# Side-chain substitutions in a nanobody designed against thioredoxin

Target, thioredoxin from Eubacteriales: MILDILETNYDKYVINNKDLIILDFGATNCGPCKILDKTLEEIEDKNKNIIIGKVNIEHSPSIAIKYGVMSVPTIVILKENKVIQKISGLKDKEFIEKLINNS

Starting nanobody: QVQLVQSGGGLVQAGGSLRLSCAASVRASSIVISGWYRQAPGKQRELVADIRSGGTTRYADSGKGRFTISRDNAKNTVYLQMNRLKPEDTAVYYCHALLSGDNYRFAWGQGTQVTVSS

Predicted starting complex, target first:
């Protein structure tokens, strides 16, 4: 189950977490974002050790700005609070899984 | 191409006021959120205030009660009134907008320096 990341819970789930985290930046009426969300749900189902958080940039633009996100969809992969990868646009499951495995 | 053109800013003594303006080159109907962020040297950009298309406003704690954001949709312009300025308000202020579309995009103004002297 993908978490909703808000300014109010960001510290709890992202800052205070040393594990691998994927931030999935999207918007309410964004077709490509919905496709990526589905892909990430499949990845989470197979990889229960990965934390995936959804950031809606309409609700939480400050979080997107923190990571220099300019458009959606965008994925930011974090480990120990460090940005490992920032990837704009749709990517398939195999591409994302390869990035996770090489982290 | 979206342009956000800022005006206002400058040097002011503590306790003074400034009004920042930001005019957009796109129709107001394309703007989901607009507002200001600021960046002091060595710090990340931080929210100052924003206003949503429906009129809801949000303020960072640092300026709450002193800053007021407003919008004129006929002019595609958003305003930030800053009162009772403090030296710690010194920063570059950036107008921003979140634009609707297939990929939703942020746009940024050029930045304007606000310097508050003691």
């Amino acid at each position: 189950m993908i978490l909703d990341i808000l300014e109010t819970n960001y510290d709890k789930y992202v800052i205070n977490n040393k594990d691998l985290i994927i931030l999935d930046f999207g918007a309410t009426n964004c077709g490509p974002c919905k496709i990526l969300d589905k892909t990430l749900e499949e990845i989470e189902d197979k990889n229960k050790n990965i934390i995936i958080g959804k950031v809606n940039i309409e609700h939480s633009p400050s979080i997107a700005i923190k990571y220099g996100v300019m458009s959606v969809p965008t994925i930011v992969i974090l480990k120990e609070n460090k940005v490992i990868q920032k990837i704009s646009g749709l990517k398939d499951k195999e591409f994302i899984e390869k990035l996770i495995n090489n982290s | 191409q979206v342009q956000l053109v800022q005006s206002g800013g400058g040097l002011v003594q503590a306790g003074g006021s400034l009004r920042l303006s930001c005019a957009a080159s796109v129709r107001a109907s394309s703007i989901v959120i607009s507002g200001w962020y600021r960046q002091a040297p060595g710090k990340q950009r931080e929210l100052v205030a924003d206003i949503r298309s429906g009129g809801t406003t949000r303020y960072a704690d640092s300026g709450k009660g002193r800053f007021t954001i407003s919008r004129d949709n006929a002019k595609n312009t958003v305003y930030l009134q800053m009162n009772r300025l403090k030296p710690e308000d010194t920063a570059v202020y950036y107008c921003h907008a979140l634009l609707s579309g297939d990929n939703y995009r942020f746009a940024w103004g050029q930045g304007t320096q606000v310097t508050v002297s003691s």

The site on the target combined helical residues (Pro61, Ser62 and Ala64 to Lys66) with loop residues (Glu7, Ala27, Asn29, Cys30, Ile57 to His59 and Val69 to Val72). The starting nanobody met it with its three complementarity-determining regions (CDRs) and with framework residues Tyr37 and Trp108. Residues are numbered sequentially along each chain, rather than by an antibody scheme.

All structures and binding outcomes here came from prediction, and none was measured. Each mutant was made from the running best, initially the starting nanobody, and compared with it.

## Arg52→Thr

In short, Arg52→Thr likely weakened binding. In CDR2, Arg52 had hydrogen-bonded to the backbone of target Glu58 and His59, whereas the mutant had no reliable modelled complex. Threonine was probably too short to take over those bonds, and it was not kept.

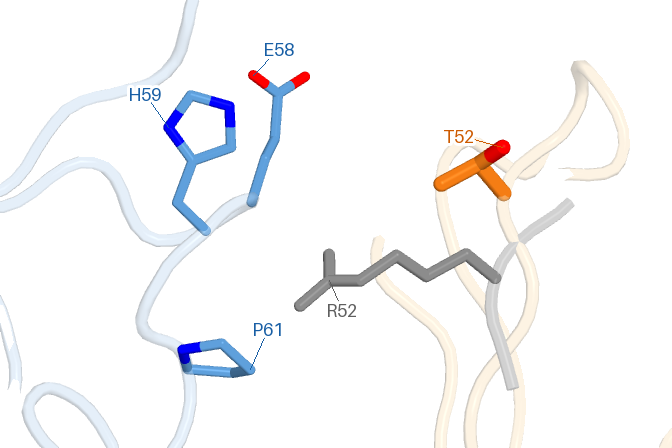
Arg52→Thr beside target Glu58, His59 and Pro61, with the old side chain gray, the new one orange and target residues blue. The close-ups each come from a single predicted structure, whose polar contacts are dashed; the description keeps to bonds found in a majority of the models.

## Ile33→Leu, His96→Met and Asn103→Glu

Computed against the running best, these three substitutions were strongly positive for binding. In CDR1, Ile33 had rested against target Glu58 and Pro61, while Leu33 rested against Pro61. In CDR3, Met96 only grazed target Ile65, as histidine had. Glu103 lost the backbone hydrogen bond that Asn103 had made to target Val72 and merely brushed Ser71 and Val72.

These contacts did not explain the gain, and no substitution could be credited alone. All three entered the running best.

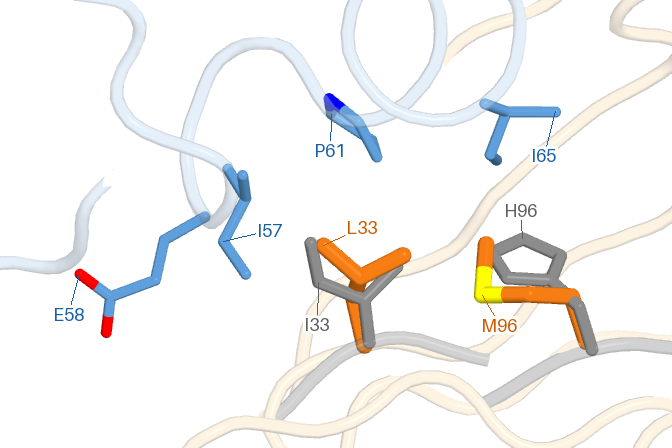
Ile33→Leu and His96→Met with target Ile57, Glu58, Pro61 and Ile65.

## Tyr104→Trp

The predicted grip of the Tyr104→Trp mutant neither tightened nor loosened appreciably. In CDR3, Tyr104 lay against target Ala27 and Glu58, with a backbone hydrogen bond to Val72. Tryptophan preserved these contacts and spread onto Asn29, Cys30 and Val72, while binder Glu103 settled against target Ser71. Covering more surface brought no evident advantage, so tyrosine stayed.

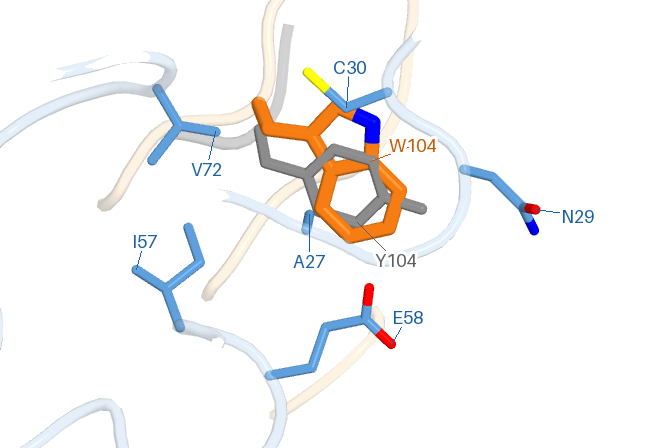
Tyr104→Trp with target Ala27, Asn29, Cys30, Ile57, Glu58 and Val72.

## Leu98→His

For Leu98→His, predicted binding was much lower. Leu98, in CDR3, had nestled against target Ile57 and Glu58; with histidine, the nanobody could not be placed with confidence. A flat, polar ring was probably a poor partner for the hydrocarbon side chain of Ile57. Leucine was retained.

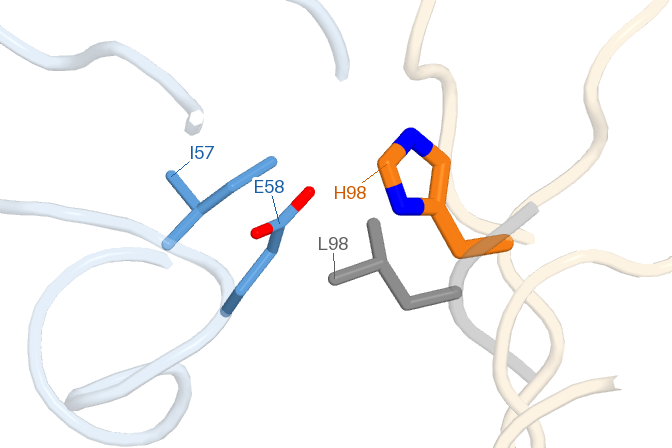
Leu98→His beside target Ile57 and Glu58.

## Leu33→Ser

The likely result of Leu33→Ser was far worse binding. Leucine had leaned on target Pro61, but serine made no persistent contact. Binder Tyr37 also lost its hydrogen bond to target Ser62, although binder Tyr104 gained contact with Asn29. The small polar side chain presumably left a gap beside the nonpolar proline ring, and it was discarded.

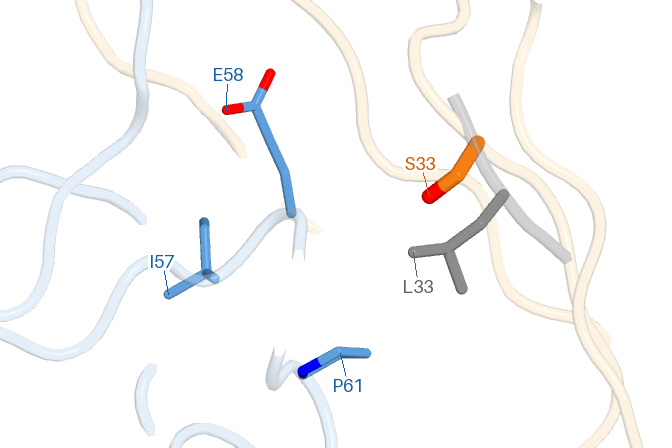
Leu33→Ser with target Ile57, Glu58 and Pro61.

## Leu98→Arg

Relative to the running best, Leu98→Arg was computed to be strongly negative for binding. Leucine's fit against target Ile57 and Glu58 gave way to an uncertain complex. Arginine might in principle have paired with Glu58, but its length and charge apparently suited this spot poorly. It was not adopted.

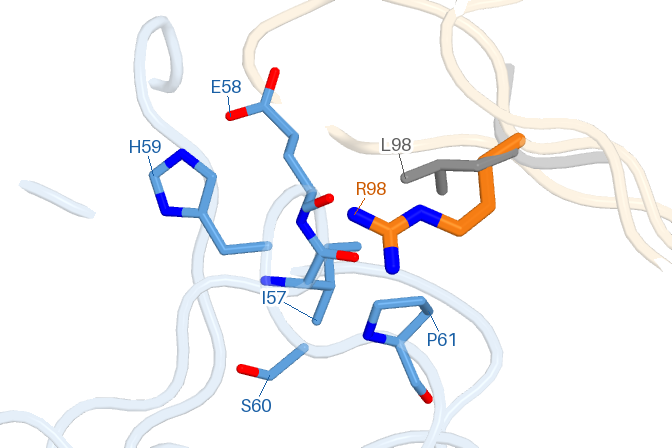
Leu98→Arg, laid onto the earlier design's pose, with target Ile57 through Pro61.

## Leu98→Asp

The modelled grip of the Leu98→Asp mutant loosened greatly, and no dependable binding arrangement emerged. Aspartate would have put a negative charge where leucine had met target Ile57 and the acidic Glu58. Since histidine and both signs of charge fared badly, the simplest inference was that this position needed a nonpolar side chain. Leu98 remained.

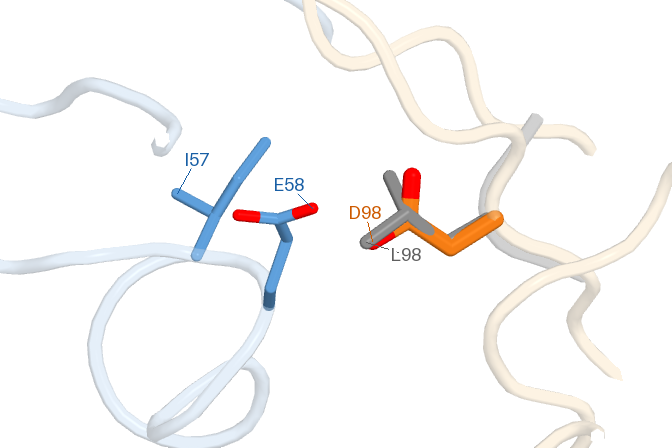
Leu98→Asp, laid onto the earlier design's pose, beside target Ile57 and Glu58.

## Arg52→Leu, Tyr104→Trp and Arg105→Trp

For this triple mutant, predicted binding was lower. Arg52 by now only skimmed target Glu58 and His59, and Leu52 skimmed Glu58 alone. Trp104 again extended onto Asn29, Cys30 and Val72, and Trp105 in CDR3 lay against Ser71 as arginine had. Binder Arg58 gained a hydrogen bond to the backbone of target Glu58.

Because Tyr104→Trp alone had been about neutral, suspicion fell on the two arginine replacements, but their effects could not be separated. None of the three was kept.

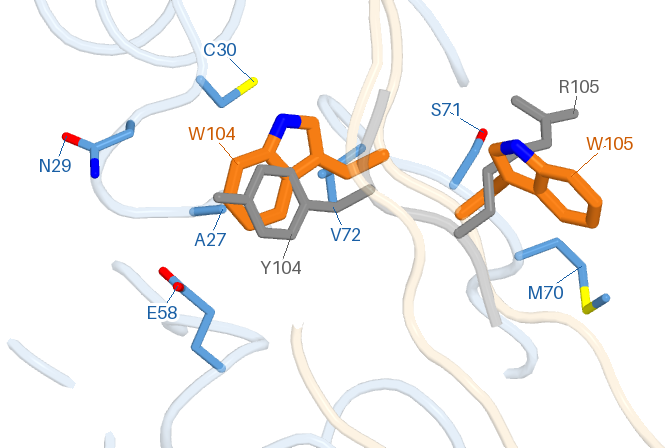
Tyr104→Trp and Arg105→Trp with target Ala27, Asn29, Cys30, Glu58 and Met70 through Val72.

## Phe106→Asp

Put briefly, Phe106→Asp likely made binding far worse. Phe106, in CDR3, had sat among target Ile57, Pro61, Ala64, Ile65, Val69 and Met70, with a backbone hydrogen bond to Met70. The mutant yielded no trustworthy complex. Burying a small carboxylate in this hydrophobic patch would cost it its surrounding water with little in return, a plausible cause of the loss. Phenylalanine stayed.

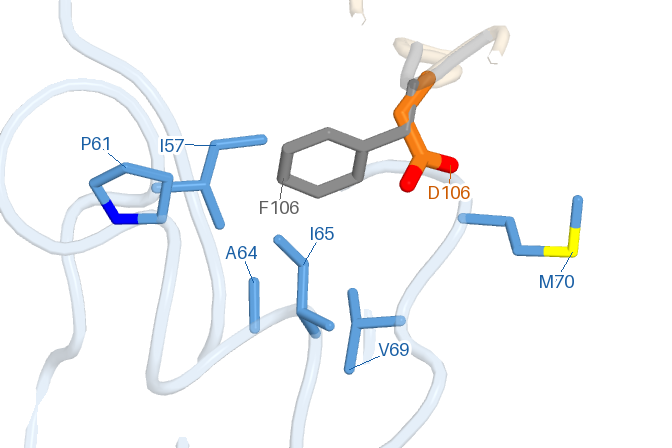
Phe106→Asp with target Ile57, Pro61, Ala64, Ile65, Val69 and Met70.

## Arg58→Tyr, Leu98→Arg and Arg105→Tyr

The computed outcome for this combination was strongly negative for binding. Binder Arg58, in CDR2, had formed a salt bridge with target Glu7 and a hydrogen bond to the His59 backbone. Leu98 had contacted target Ile57 and Glu58, and Arg105 had contacted Ser71. The mutant's placement was too uncertain to assign new contacts.

Leu98→Arg had been very damaging alone and could account for the result, so little was learned about either tyrosine. The running best was unchanged.

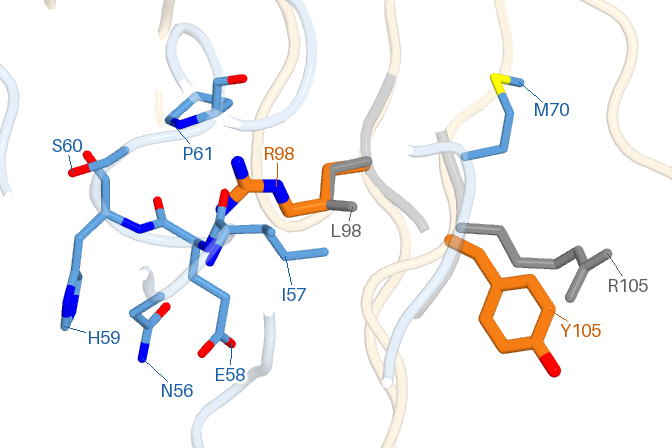
Leu98→Arg and Arg105→Tyr, laid onto the earlier design's pose, with target Asn56 through Pro61 and Met70.

## Tyr104→Ile

The predicted grip of the Tyr104→Ile mutant tightened. Isoleucine kept the contact with target Ala27 and the backbone hydrogen bond to Val72, but traded Glu58 for side-chain contacts with Cys30 and Val72. Tryptophan had also reached those residues without benefit, which suggested that a compact aliphatic shape mattered more than coverage. Ile104 joined the running best.

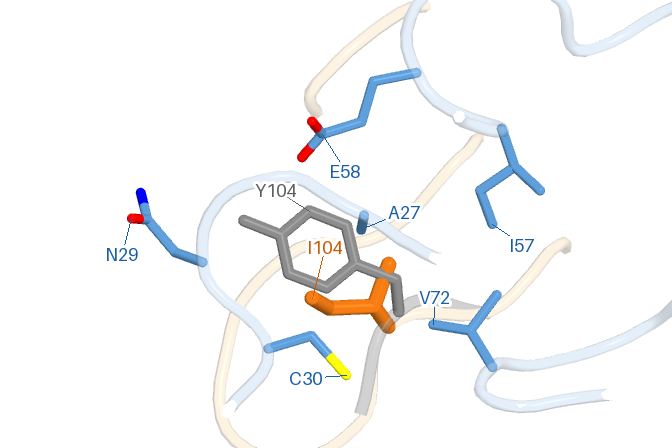
Tyr104→Ile with target Ala27, Asn29, Cys30, Ile57, Glu58 and Val72.

## Leu33→Thr

For Leu33→Thr, binding was predicted to be much lower. In the current model Leu33 pressed against target Glu58, which threonine scarcely reached. Together with the serine result, this suggested that a short hydroxyl-bearing side chain could not fill the space beside target Glu58 and Pro61. Leucine was kept.

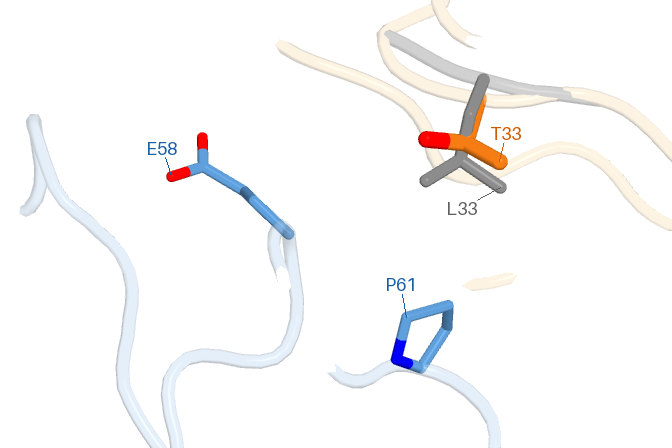
Leu33→Thr beside target Glu58 and Pro61.

## Arg58→Met, Ile104→Leu and Phe106→Leu

Taken together, these substitutions likely gave far worse binding. Binder Arg58 had hydrogen-bonded to the backbone of target His59, Ile104 had met Ala27, Cys30 and Val72, and Phe106 had occupied the hydrophobic patch. No convincing complex was found for the mutant.

Methionine removed a hydrogen-bond donor, and the leucines altered the shape of two nonpolar contacts. Any of these changes could have been responsible, and none was carried forward.

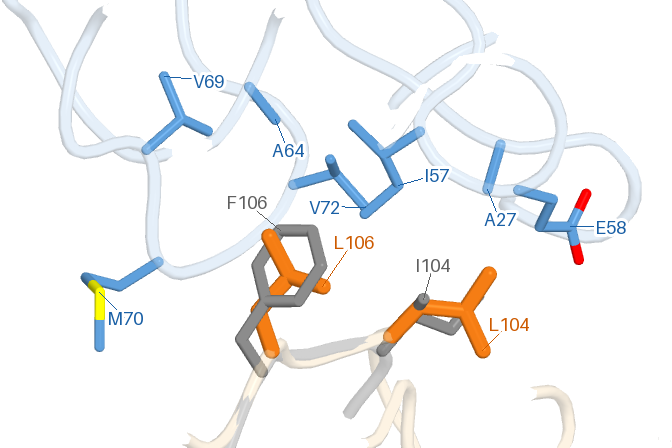
Ile104→Leu and Phe106→Leu with target Ala27, Ile57, Glu58, Ala64, Val69, Met70 and Val72.

## Asp50→Thr

Computed against the running best, Asp50→Thr was essentially flat for binding. Asp50, in CDR2, had lightly brushed target Pro61, and threonine made no lasting contact. Binder Val32 lost its contact with target Glu58, and binder Phe106 its contact with Val69. Removing the charge was apparently not enough to help, and aspartate stayed.

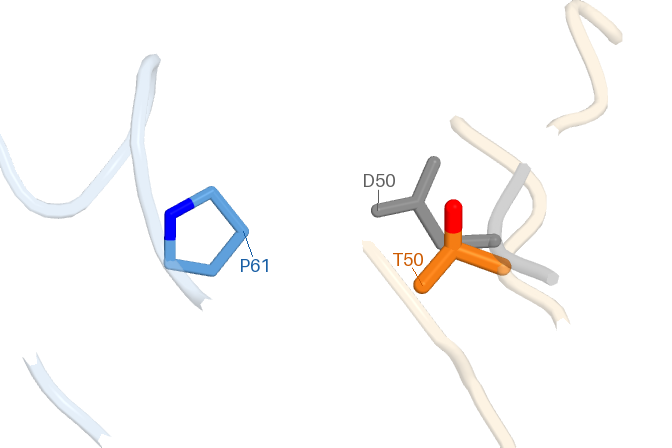
Asp50→Thr near target Pro61.

## Asp50→Leu

The modelled grip of the Asp50→Leu mutant tightened. Where aspartate had only brushed target Pro61, leucine sat firmly against it. The contrast with threonine suggested that the gain came from a nonpolar side chain long enough to reach the proline ring. Leu50 entered the running best.

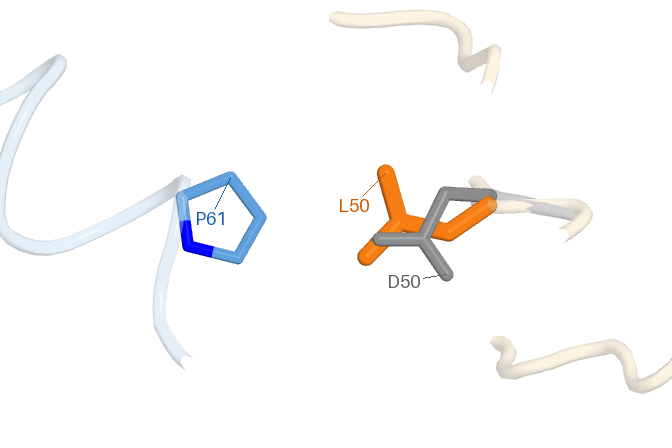
Asp50→Leu near target Pro61.

## Asp102→Glu

For Asp102→Glu, predicted binding held roughly steady. Neither residue at this CDR3 position made sustained contact with the target, so lengthening the side chain while keeping its charge presumably changed little. Aspartate was retained.

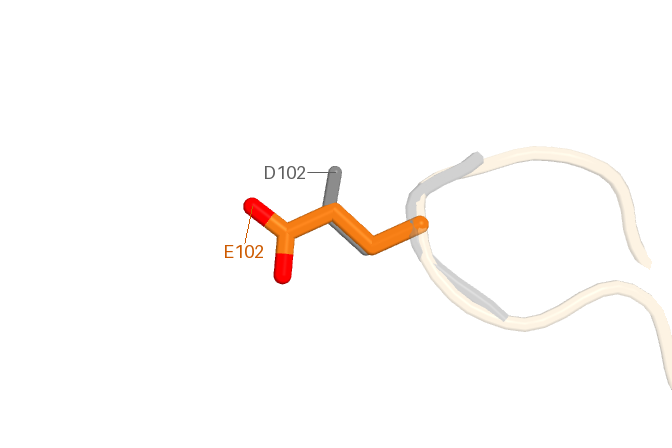
Asp102→Glu, with no target residue close enough to be drawn.

## Phe106→Pro

In brief, Phe106→Pro likely meant far worse binding. The mutant had no well-defined place on the target, whereas phenylalanine had spanned the patch from Ile57 to Met70. Proline is much smaller, constrains the backbone and lacks an amide hydrogen, so it may have disturbed both the packing and the backbone bond to Met70. It was rejected.

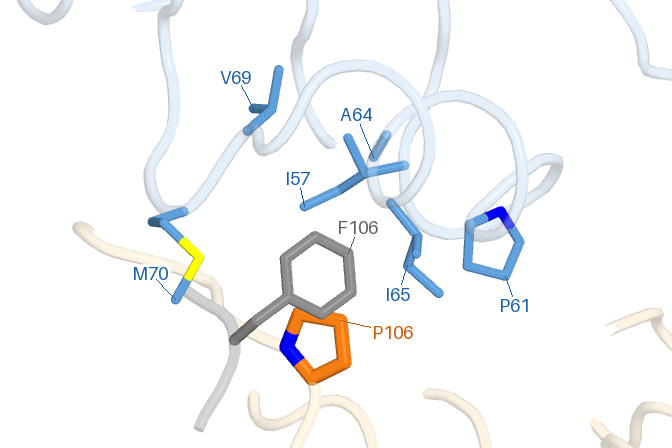
Phe106→Pro with target Ile57, Pro61, Ala64, Ile65, Val69 and Met70.

## Phe106→Glu

Set against the running best, Phe106→Glu was strongly negative for computed binding. Phenylalanine's contacts were again replaced by an unresolved complex. Although longer than aspartate, glutamate still offered a charge to a nonpolar surface, which probably explained the similar result. It was not kept.

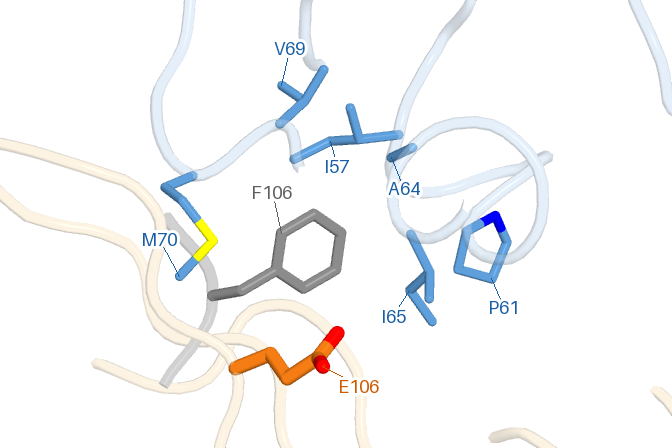
Phe106→Glu with target Ile57, Pro61, Ala64, Ile65, Val69 and Met70.

## Phe106→Asn

The predicted grip of the Phe106→Asn mutant loosened sharply, leaving no credible arrangement on the target. Asparagine is neutral, so charge alone could not explain the losses at this position. Every single replacement had removed a large hydrophobic ring from the patch, the likeliest common cause. Phe106 remained.

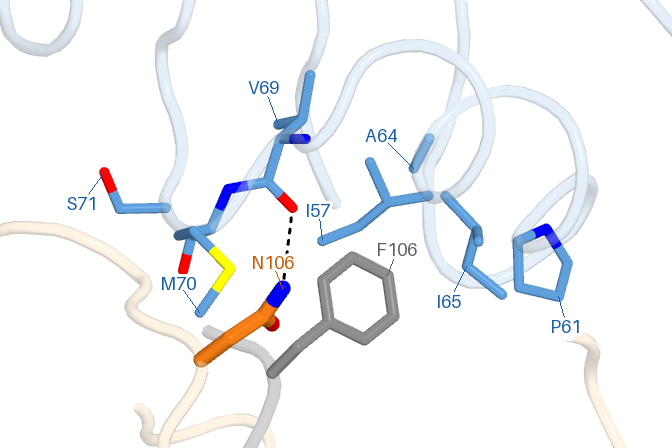
Phe106→Asn with target Ile57, Pro61, Ala64, Ile65 and Val69 through Ser71.

## The resulting design

The best design overall carried Ile33→Leu, Asp50→Leu, His96→Met, Asn103→Glu and Tyr104→Ile. It was predicted to bind far better than the starting nanobody, and its interface was modelled with confidence.

Final nanobody: QVQLVQSGGGLVQAGGSLRLSCAASVRASSIVLSGWYRQAPGKQRELVALIRSGGTTRYADSGKGRFTISRDNAKNTVYLQMNRLKPEDTAVYYCMALLSGDEIRFAWGQGTQVTVSS

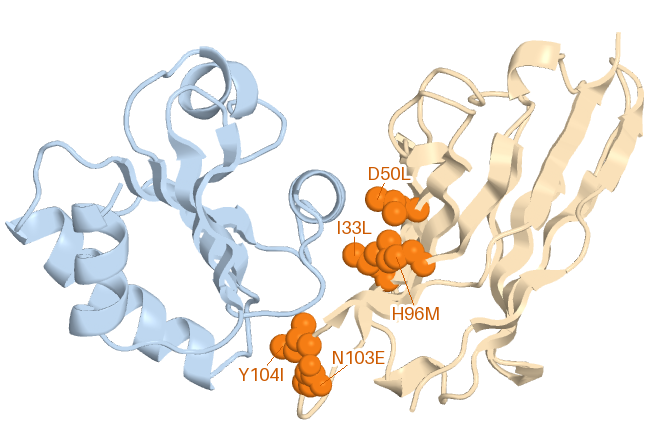
The whole final complex, with the target pale blue, the binder pale orange and side chains that differ from the start as orange spheres.

## What this target wants from a binder

The predictions favored a nonpolar core. Binder Phe106 supplied a large aromatic ring for target Ile57, Pro61, Ala64, Ile65, Val69 and Met70, with Trp108 alongside on Ile65 and Met70. Leucine suited binder position 98 against target Ile57 and Glu58, position 33 against Glu58 and Pro61, and position 50 against Pro61. At position 104, compact isoleucine was preferred to tyrosine or tryptophan beside target Ala27, Cys30 and Val72.

Polar contacts accompanied this core. The backbones of binder Ile104 and Phe106 bonded to those of target Val72 and Met70. Binder Arg52 reached the target Glu58 backbone, binder Arg58 paired with Glu7, and Tyr37 bonded to Ser62. Of these three side chains, only Arg52 was tested alone, and it was favored over threonine.

The predictions argued against polar or charged side chains at binder positions 98 and 106, proline at 106, and short polar ones at 33. They gave no reason to add bulk at 104 or to lengthen the acidic side chain at 102, which lay clear of the target.